A binder for this site on the LigA protein from Kutzneria has to cover a chemically mixed surface. The target's strands and adjoining loops place valines, isoleucine and aromatic rings among arginines, aspartates and histidines, so hydrophobic side chains must be buried without leaving nearby charges cut off from water and from suitable partners. The structures discussed here are computed, and every effect on binding is a prediction drawn from them, not a measurement.

The target sequence is: MPTIPAPRSACDPLRGAADTFIVSLHTVVHAPRQTARTRAVLRACRDHVSRFLPGLPSDARVINTRNCRDGGGGVLLLDHPLGVGDTCIVEYEVNLAPADHWEQVLTAPAWDLVIQVRFHAAAVPVRCWGYRGDRGGRVVEEAVGLTGGRSAHTVTLDARPGVHGIRWEWR

The starting design, a minibinder of 81 residues, is: MEDDDLTITPAPGARGGSPAAKRLRRRINRLGRQIRRLRRQLANADEGDRNAVAAQLEAVKEQWEDALWENYENFGPFDIK

Predicted structure:
Amino acid sequence: MPTIPAPRSACDPLRGAADTFIVSLHTVVHAPRQTARTRAVLRACRDHVSRFLPGLPSDARVINTRNCRDGGGGVLLLDHPLGVGDTCIVEYEVNLAPADHWEQVLTAPAWDLVIQVRFHAAAVPVRCWGYRGDRGGRVVEEAVGLTGGRSAHTVTLDARPGVHGIRWEWR
Amino acid sequence: MEDDDLTITPAPGARGGSPAAKRLRRRINRLGRQIRRLRRQLANADEGDRNAVAAQLEAVKEQWEDALWENYENFGPFDIK
């Protein structure tokens, strides 16, 4: 993965160009099988918000939802439309093909983005990296250690729209 | 978002005045203050401490999310600042 310059200051990415502001997006991935469960805390930036674009990988299949429904086409439908300033929490779970990474595409700014990968005890990687990129394809990568012997975490504060993830090397 | 973000209040018109609802909101707000503190710790952490602080923040956020679910399902809409 090429070295990429750090993103510029994130202080303004939270200005709402989107229907929702992401207060918190928290994903727990179970590898290698690969499922990902996400809890999203969303605040509406305008009235009549009924949809959320979660930025799911193209091969992801939605298998469970709470307080929302799978609307198809990479869209989640909120069970309760939001007015400006309203907050909801939704949960969704997806299956994916096994991989050596999990990647979240943010379509809106997030105050907190949390990615945790929990590895099966029989399949613990030798190295993990957290990464982020902008729409220009630039990626910044940092090594992350395992907590409890088999869990990797990244927390990105004031995350900008773009690509964020964890990748790992098996052995 | 402002430094005091994550404080919840009842939505206008919502019925949330029961003692149980108020206790849960106070718990959510305490967890929110912990999250703000941990965010500051993470921003200031050196490389050796970052993984531990990130794991701690993740754990508190999970508790906060669980409490938000309980609040939403039992007491209805809320606002988050």
């Amino acid at each position: 993965m090429p070295t990429i310059p750090a993103p510029r200051s994130a202080c303004d990415p939270l200005r709402g160009a989107a229907d929702t502001f992401i207060v918190s997006l928290h994903t727990v991935v179970h590898a290698p099988r690969q499922t990902a469960r996400t809890r999203a805390v969303l605040r509406a930036c305008r009235d009549h918000v009924s949809r959320f674009l979660p930025g799911l990988p193209s091969d992801a299949r939605v298998i469970n939802t709470r307080n929302c429904r799978d609307g198809g086409g990479g869209v989640l439908l909120l069970d309760h439309p939001l007015g400006v300033g309203d907050t909801c929490i939704v949960e969704y779970e997806v299956n994916l093909a096994p991989a050596d990474h999990w990647e979240q595409v943010l379509t809106a700014p997030a105050w907190d983005l949390v990615i945790q990968v929990r590895f099966h005890a029989a399949a613990v990687p030798v190295r993990c990296w957290g990464y982020r990129g902008d729409r220009g394809g630039r990626v910044v990568e940092e090594a992350v250690g395992l907590t409890g012997g088999r869990s990797a975490h990244t927390v990105t504060l004031d995350a900008r729209p773009g690509v964020h993830g964890i990748r790992w090397e098996w052995r | 978002m402002e430094d005091d973000d994550l404080t919840i209040t009842p939505a206008p018109g919502a019925r949330g005045g029961s003692p149980a609802a108020k206790r849960l909101r106070r718990r959510i707000n305490r967890l929110g203050r912990q999250i703000r503190r941990l965010r500051r710790q993470l921003a200031n952490a050196d490389e050796g401490d970052r993984n531990a602080v990130a794991a701690q923040l993740e754990a508190v956020k999970e508790q906060w999310e669980d409490a938000l679910w309980e609040n939403y399902e039992n007491f209805g809409p809320f606002d988050i600042k």

The binder lays its second helix across the target's strands, with further contacts from its first helix, its N-terminal loop and its second strand, near the C-terminus. Each variant makes one substitution in the best design so far and is compared with that design.

With valine in place of Phe78, in the binder's second strand, the predicted effect is negative. Phenylalanine rests against the target's Thr87, which the shorter valine hardly reaches. The binder also shifts, its Glu58 meeting target Gln116 and its Met1 leaving target Trp111. The ring probably helps to seat this strand, and the starting design is retained.

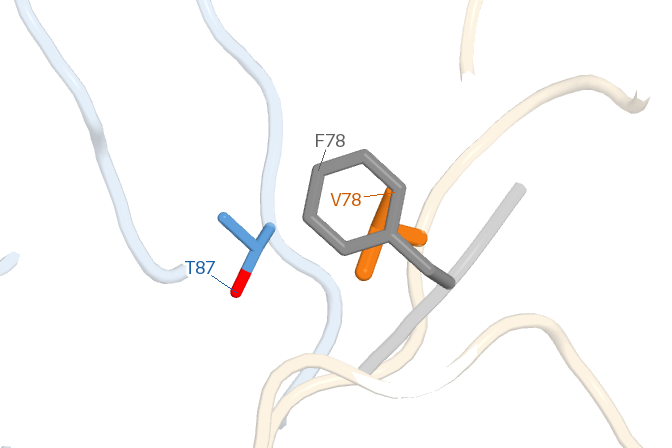
Valine in place of binder Phe78 beside target Thr87, with the old side chain in gray, the new one in orange and the target in blue. In every panel, a dashed line is a polar contact in that particular model; the text counts only contacts that most of the models share.

Aspartate in place of Asn51, in the binder's second helix, has a neutral predicted effect. Asparagine only grazes the target's Gly145 and Thr147, whereas aspartate forms a hydrogen bond to the Gly145 backbone. Elsewhere, binder Met1 loses its contact with target Trp111. The new bond may do little more than repay the cost of taking water from a carboxylate, and the substitution is not kept.

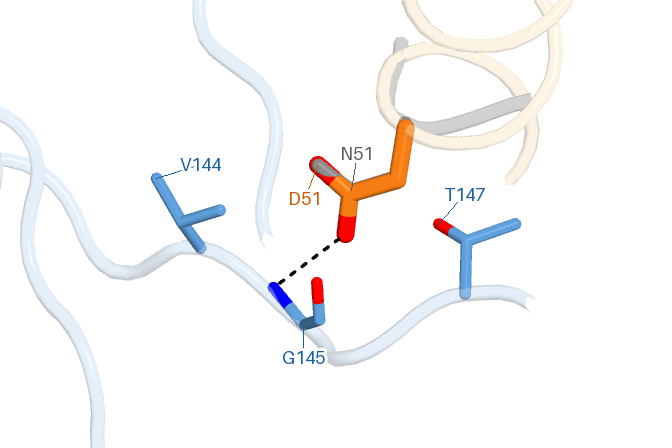
Aspartate in place of binder Asn51, with target Val144, Gly145 and Thr147.

For leucine in place of Glu73, farther along the same helix, the predicted effect is also neutral. A salt bridge to the target's Arg66 gives way to a marginal contact. Binder Ile80 gains a backbone hydrogen bond to target Arg43, while binder Met1 again parts from target Trp111. The salt bridge appears dispensable or compensated, but leucine offers no advantage and Glu73 stays.

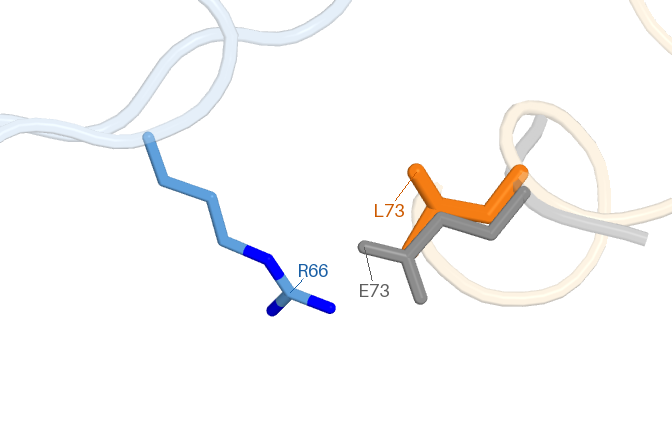
Leucine in place of binder Glu73, next to target Arg66.

Arginine in place of Asp79, in the binder's second strand, has a positive predicted effect. The aspartate holds its negative charge close to that of the target's Asp86. Arginine instead forms a salt bridge with Asp86 and lies against both it and Gly85 in the same loop. This comparison alone cannot tell whether gaining arginine or losing aspartate matters more. The variant becomes the best design so far.

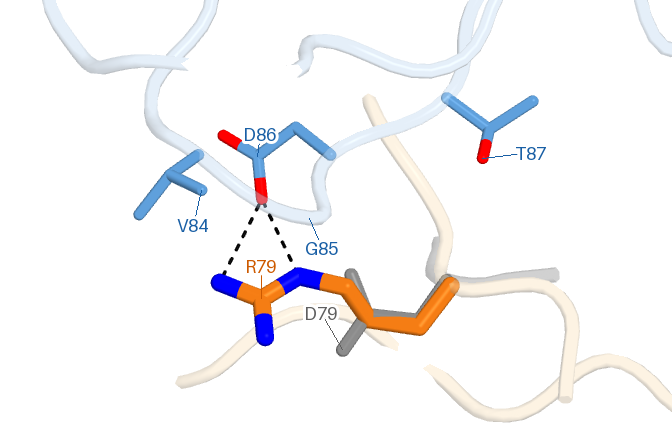
Arginine in place of binder Asp79, alongside target Val84, Gly85, Asp86 and Thr87.

With phenylalanine in place of Trp69, in the binder's second helix, the predicted effect is positive. Tryptophan contacts the target's Arg66, Asn67, Ile89, Val90 and Glu91; phenylalanine gives up Asn67, keeps the rest and adds target Arg39. Nearby, binder Leu68 now reaches target Ile89, and binder Glu73 both touches and hydrogen-bonds to target Asn67. A plausible reading is that removing the bulky indole lets this stretch of helix settle more closely. Phe69 is carried forward with Arg79.

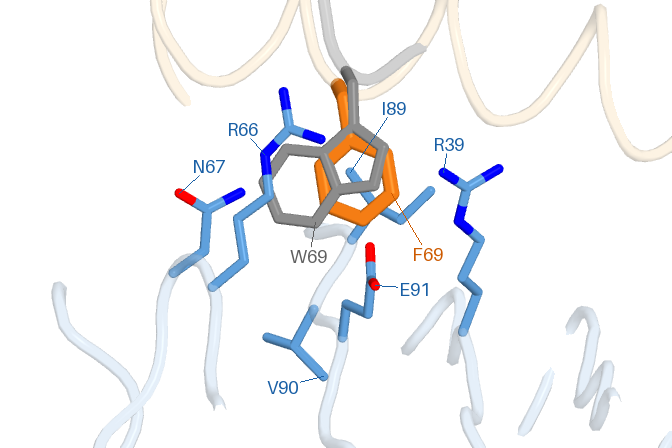
Phenylalanine in place of binder Trp69, among target Arg39, Arg66, Asn67, Ile89, Val90 and Glu91.

Arginine in place of Ile80, in the binder's second strand, gives a negative predicted effect. Isoleucine fits against the target's Val23 and Thr87. Arginine lies instead against target Arg43, bringing its charge near both that residue and target Arg8. Despite new contacts elsewhere, including a salt bridge from binder Asp5 to target Arg43, the binder's Glu73 and Arg79 lose hydrogen bonds to target Asn67 and Gly85, and its Phe78 leaves target Cys88. Lost nonpolar packing and charge repulsion probably both contribute, and Ile80 is retained.

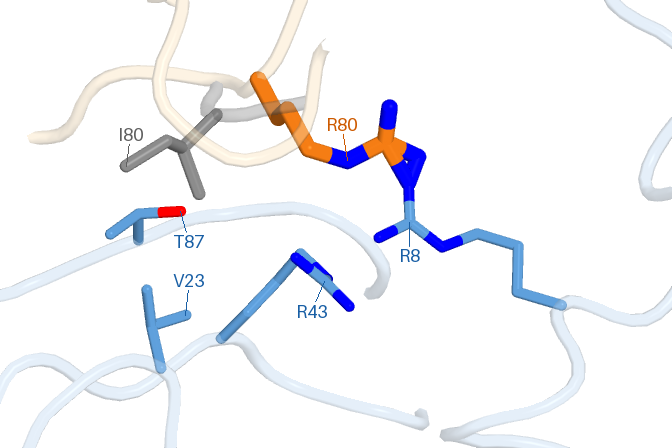
Arginine in place of binder Ile80, with target Arg8, Val23, Arg43 and Thr87.

Phenylalanine in place of Tyr72, in the binder's second helix, leaves predicted binding essentially unchanged. Both rings contact the target's Asn67, Cys88 and Ile89, and phenylalanine also meets target His80. The packing seems to come from the ring, with little need for the hydroxyl. The best design so far keeps its tyrosine.

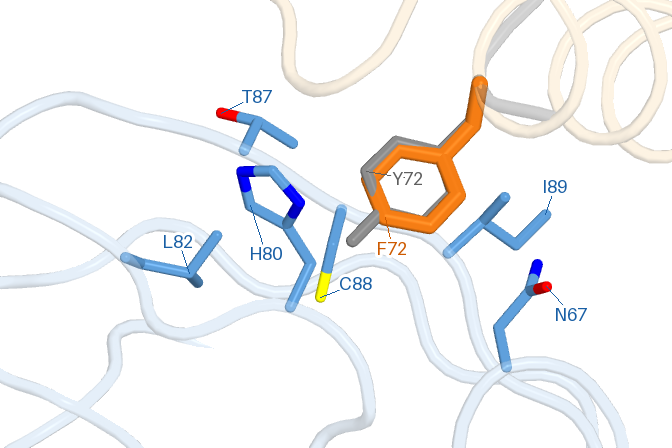
Phenylalanine in place of binder Tyr72, near target Asn67, His80, Cys88 and Ile89.

The predicted effect of lysine in place of Arg50, early in the binder's second helix, is neutral. Arginine only brushes the target's Val155, and lysine makes no lasting contact at all. Exchanging one positive side chain for another at the rim of the interface presumably disturbs little, and Arg50 remains.

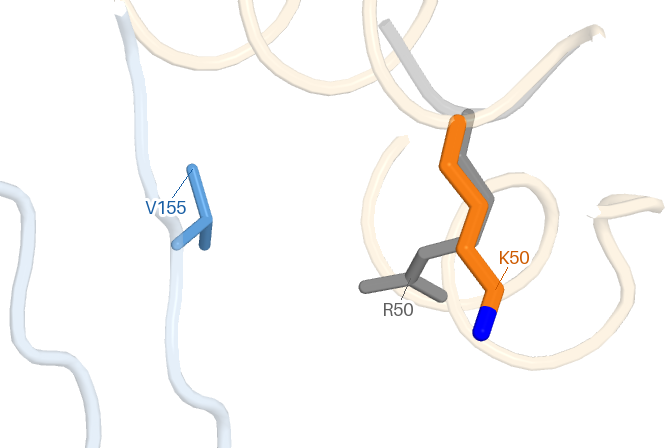
Lysine in place of binder Arg50, shown with target Val155.

Serine in place of Ala43, in the binder's first helix, is likewise neutral in its predicted effect. Either small side chain is only just within reach of the target's Leu157, and the added hydroxyl finds no partner on the target. Farther away, binder Glu58 gains contact with target Gln116, while binder Arg79 loses its packing against target Asp86. The substitution is set aside.

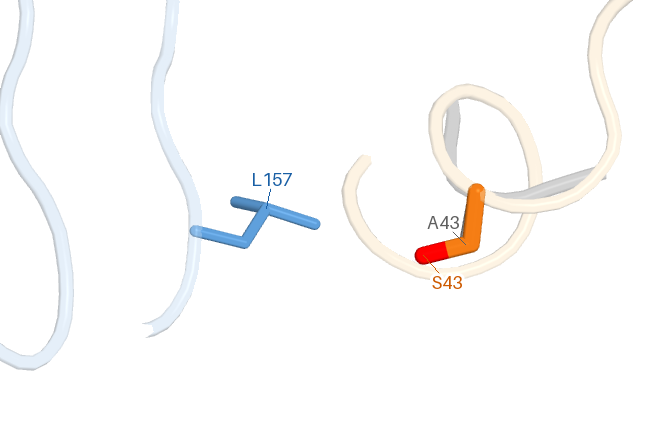
Serine in place of binder Ala43, near target Leu157.

With leucine in place of Asp4, in the binder's N-terminal loop, the predicted effect is positive. Aspartate has no stable contact with the target, whereas leucine settles against target Val23 and Trp111. The surrounding loop also engages more fully: binder Met1 adds contacts with target Pro109 and Asp158, and binder Glu2 forms a salt bridge with target Arg43. Leucine can shield nonpolar surface from water without burying a charge, which probably helps to anchor the loop. Leu4 joins Phe69 and Arg79 in the best design so far.

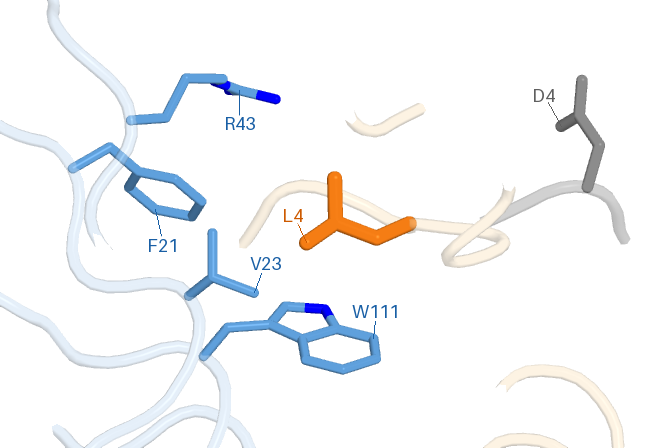
Leucine in place of binder Asp4, with the old binder laid onto the new pose beside target Phe21, Val23, Arg43 and Trp111.

Lysine in place of Glu58, in the binder's second helix, has no appreciable predicted effect. Glutamate hydrogen-bonds to the target's His26 and lies against it, Val114 and His153. Lysine keeps the Val114 and His153 contacts but transfers its hydrogen bond to target Gln116, with its charge close to target Arg118. Binder Glu62 also loses a salt bridge to target Arg37. These gains and losses may roughly cancel, and Glu58 stays.

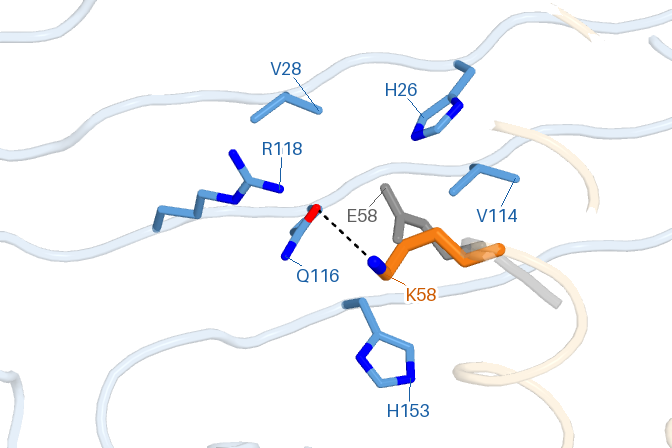
Lysine in place of binder Glu58, among target His26, Val114, Gln116, Arg118 and His153.

For methionine in place of the binder's Phe69, the predicted effect is neutral. The flexible thioether reaches the same target residues as the ring: Arg39, Arg66, Ile89, Val90 and Glu91. Along the helix, binder Ala55 gains contact with target His153 and binder Leu68 loses target Val41. Aromatic character therefore seems unnecessary here, although Phe69 is kept.

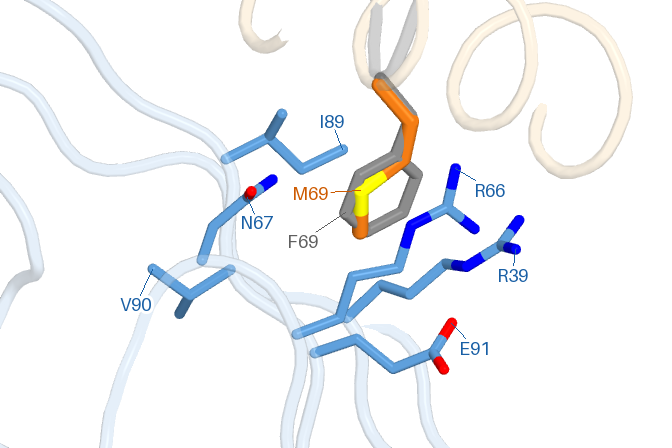
Methionine in place of binder Phe69, with target Arg39, Arg66, Ile89, Val90 and Glu91.

Isoleucine in place of Phe69 also gives a neutral predicted effect. It holds the target's Arg39, Arg66 and Ile89 but no longer reaches Val90 or Glu91, while binder Ala55 picks up target Thr147 and His153. Since phenylalanine, methionine and isoleucine fare alike, the position appears to suit hydrophobic side chains smaller than tryptophan, with latitude in shape. Phe69 again remains.

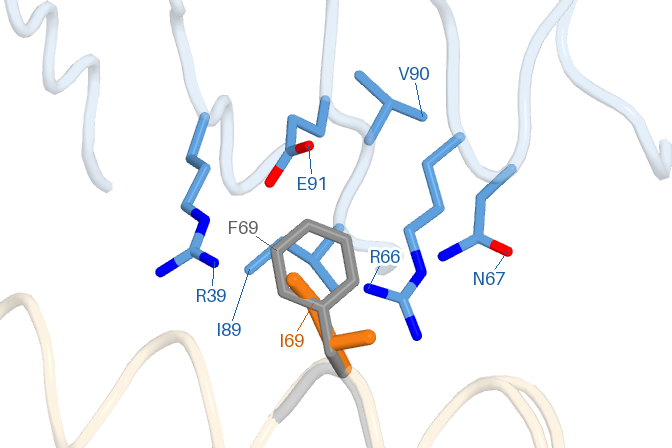
Isoleucine in place of binder Phe69, with target Arg39, Arg66, Ile89, Val90 and Glu91.

With phenylalanine in place of the binder's Arg39, in the first helix, the predicted effect is neutral. Arginine forms salt bridges with the target's Asp112 and Asp158 and a hydrogen bond to the backbone of Trp111. Phenylalanine forfeits these, but preserves packing against target Trp111, Asp112 and Leu157 and extends it to Val155. Other contacts rearrange, with binder Leu42 and Ala54 leaving target Leu157 and Val155, respectively. Nonpolar burial may make up for the lost polar bonds on this mixed patch. The binder keeps its arginine.

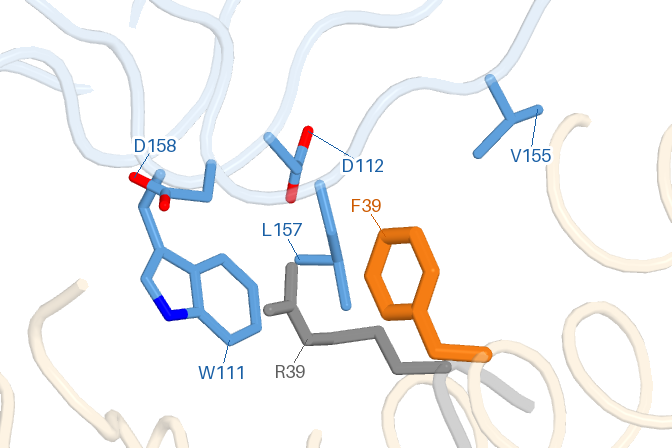
Phenylalanine in place of binder Arg39, beside target Trp111, Asp112, Val155, Leu157 and Asp158.

Glutamate in place of the binder's Arg79 has a neutral predicted effect. Arginine's salt bridge to target Asp86 disappears, along with its hydrogen bonds to the backbone of target Val84 and Gly85, and a negative charge again sits near Asp86. Binder Ala54 and Phe78 also lose contact with target Val155 and Cys88, respectively. The contacts do not explain this tolerance, which argues against charge pairing alone as the reason for arginine's earlier advantage over aspartate. Arg79 is retained.

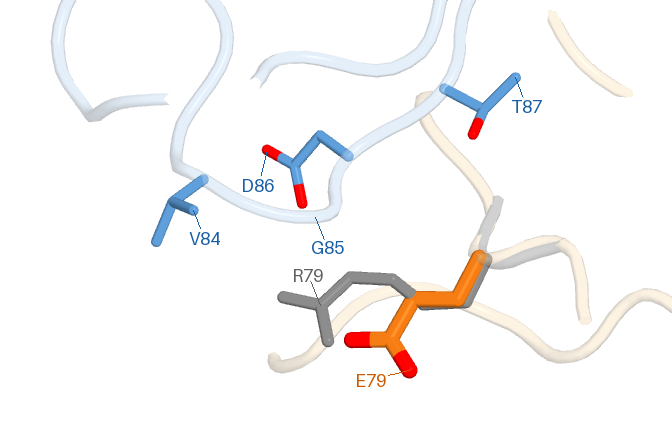
Glutamate in place of binder Arg79, alongside target Val84, Gly85, Asp86 and Thr87.

The predicted effect of glutamine in place of Lys61, in the binder's second helix, is negligible. Glutamine preserves the hydrogen bond to the target's Ser24, but loses lysine's salt bridge to target Asp112 and its packing against Asp112 and Val114. Binder Arg39 also stops resting against Asp112, while binder Ala55 meets target His153. A positive charge thus seems optional here, and the substitution is not adopted.

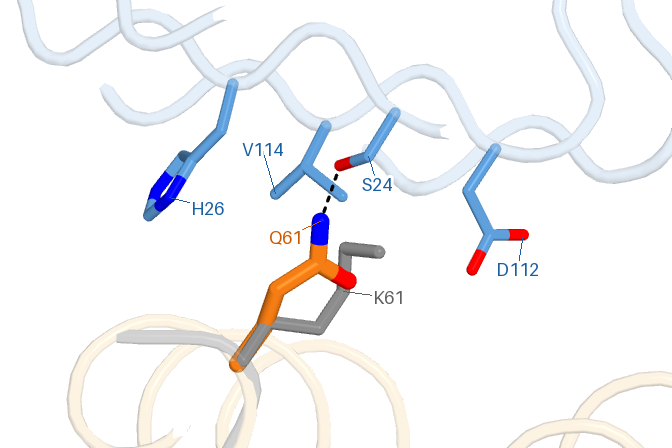
Glutamine in place of binder Lys61, with target Ser24, His26, Asp112 and Val114.

Tyrosine in place of Leu57, in the same helix, is neutral in predicted effect. Leucine contacts the target's Val155; tyrosine also spans Val114 and Asp112 and hydrogen-bonds to the latter. At the same time, binder Arg39 loses its salt bridge and packing with that aspartate. The tyrosine may therefore be taking over a partner that is already engaged, for little net gain. Leu57 stays.

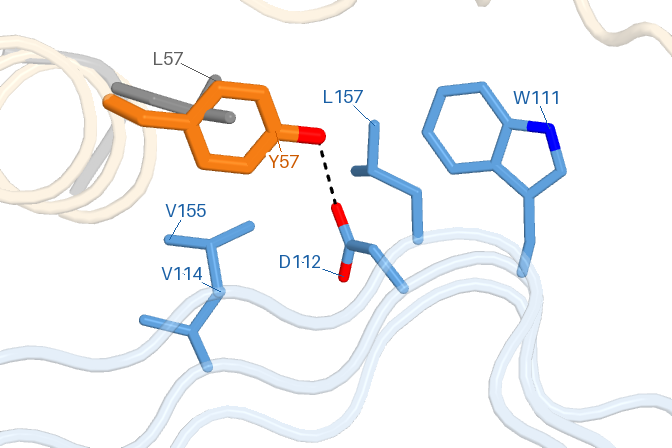
Tyrosine in place of binder Leu57, near target Trp111, Asp112, Val114, Val155 and Leu157.

With isoleucine in place of the binder's Arg79, the predicted effect is neutral. Isoleucine only skims the target's Gly85 and Asp86, with neither the salt bridge nor the hydrogen bonds of arginine. Because arginine, glutamate and isoleucine perform similarly, the earlier gain may reflect the removal of aspartate, which is generally poorly suited to strands. That inference is tentative, since the binder has also changed at positions 4 and 69 in the meantime. Arg79 is kept.

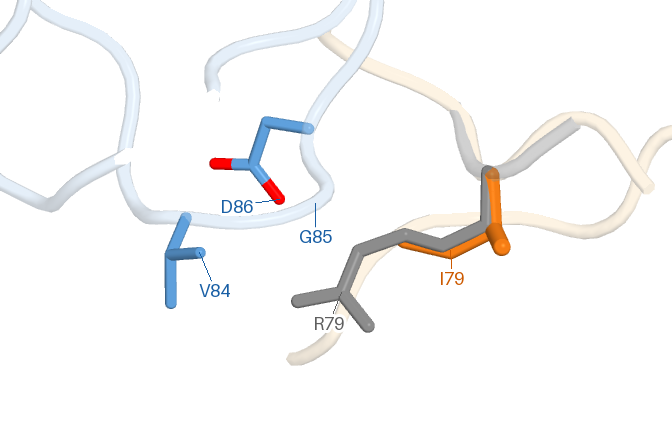
Isoleucine in place of binder Arg79, beside target Val84, Gly85 and Asp86.

The best design overall has leucine in place of Asp4, phenylalanine in place of Trp69 and arginine in place of Asp79. Its predicted binding is far better than that of the starting design, and its interface is modelled with confidence.

Its sequence is: MEDLDLTITPAPGARGGSPAAKRLRRRINRLGRQIRRLRRQLANADEGDRNAVAAQLEAVKEQWEDALFENYENFGPFRIK

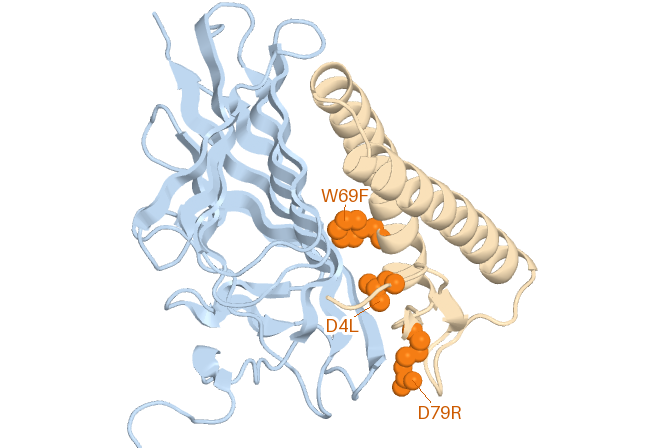
The whole final complex, with the target in pale blue, the binder in pale orange and the side chains that differ from the start as orange spheres.

Against this target, the predictions favor well-fitted hydrophobic side chains in the binder's N-terminal loop, second helix and second strand. Leucine at binder position 4 covers target Val23 and Trp111. Position 69 suits phenylalanine, methionine or isoleucine against target Ile89 and the nearby arginines, and position 72 accepts either tyrosine or phenylalanine. In the binder's strand, the models favor phenylalanine at 78 and isoleucine at 80, both against target Thr87.

The polar contacts allow more freedom. Binder positions 39, 58, 61, 73 and 79 supply salt bridges and hydrogen bonds, yet each individually tolerates a change of charge, and a new hydrogen bond from position 51 or 57 brings no predicted gain. The choices to avoid, according to the predictions, are aspartate at binder positions 4 and 79, the bulk of tryptophan at 69, a side chain as short as valine at 78, and arginine at 80, where it faces the target's own Arg8 and Arg43.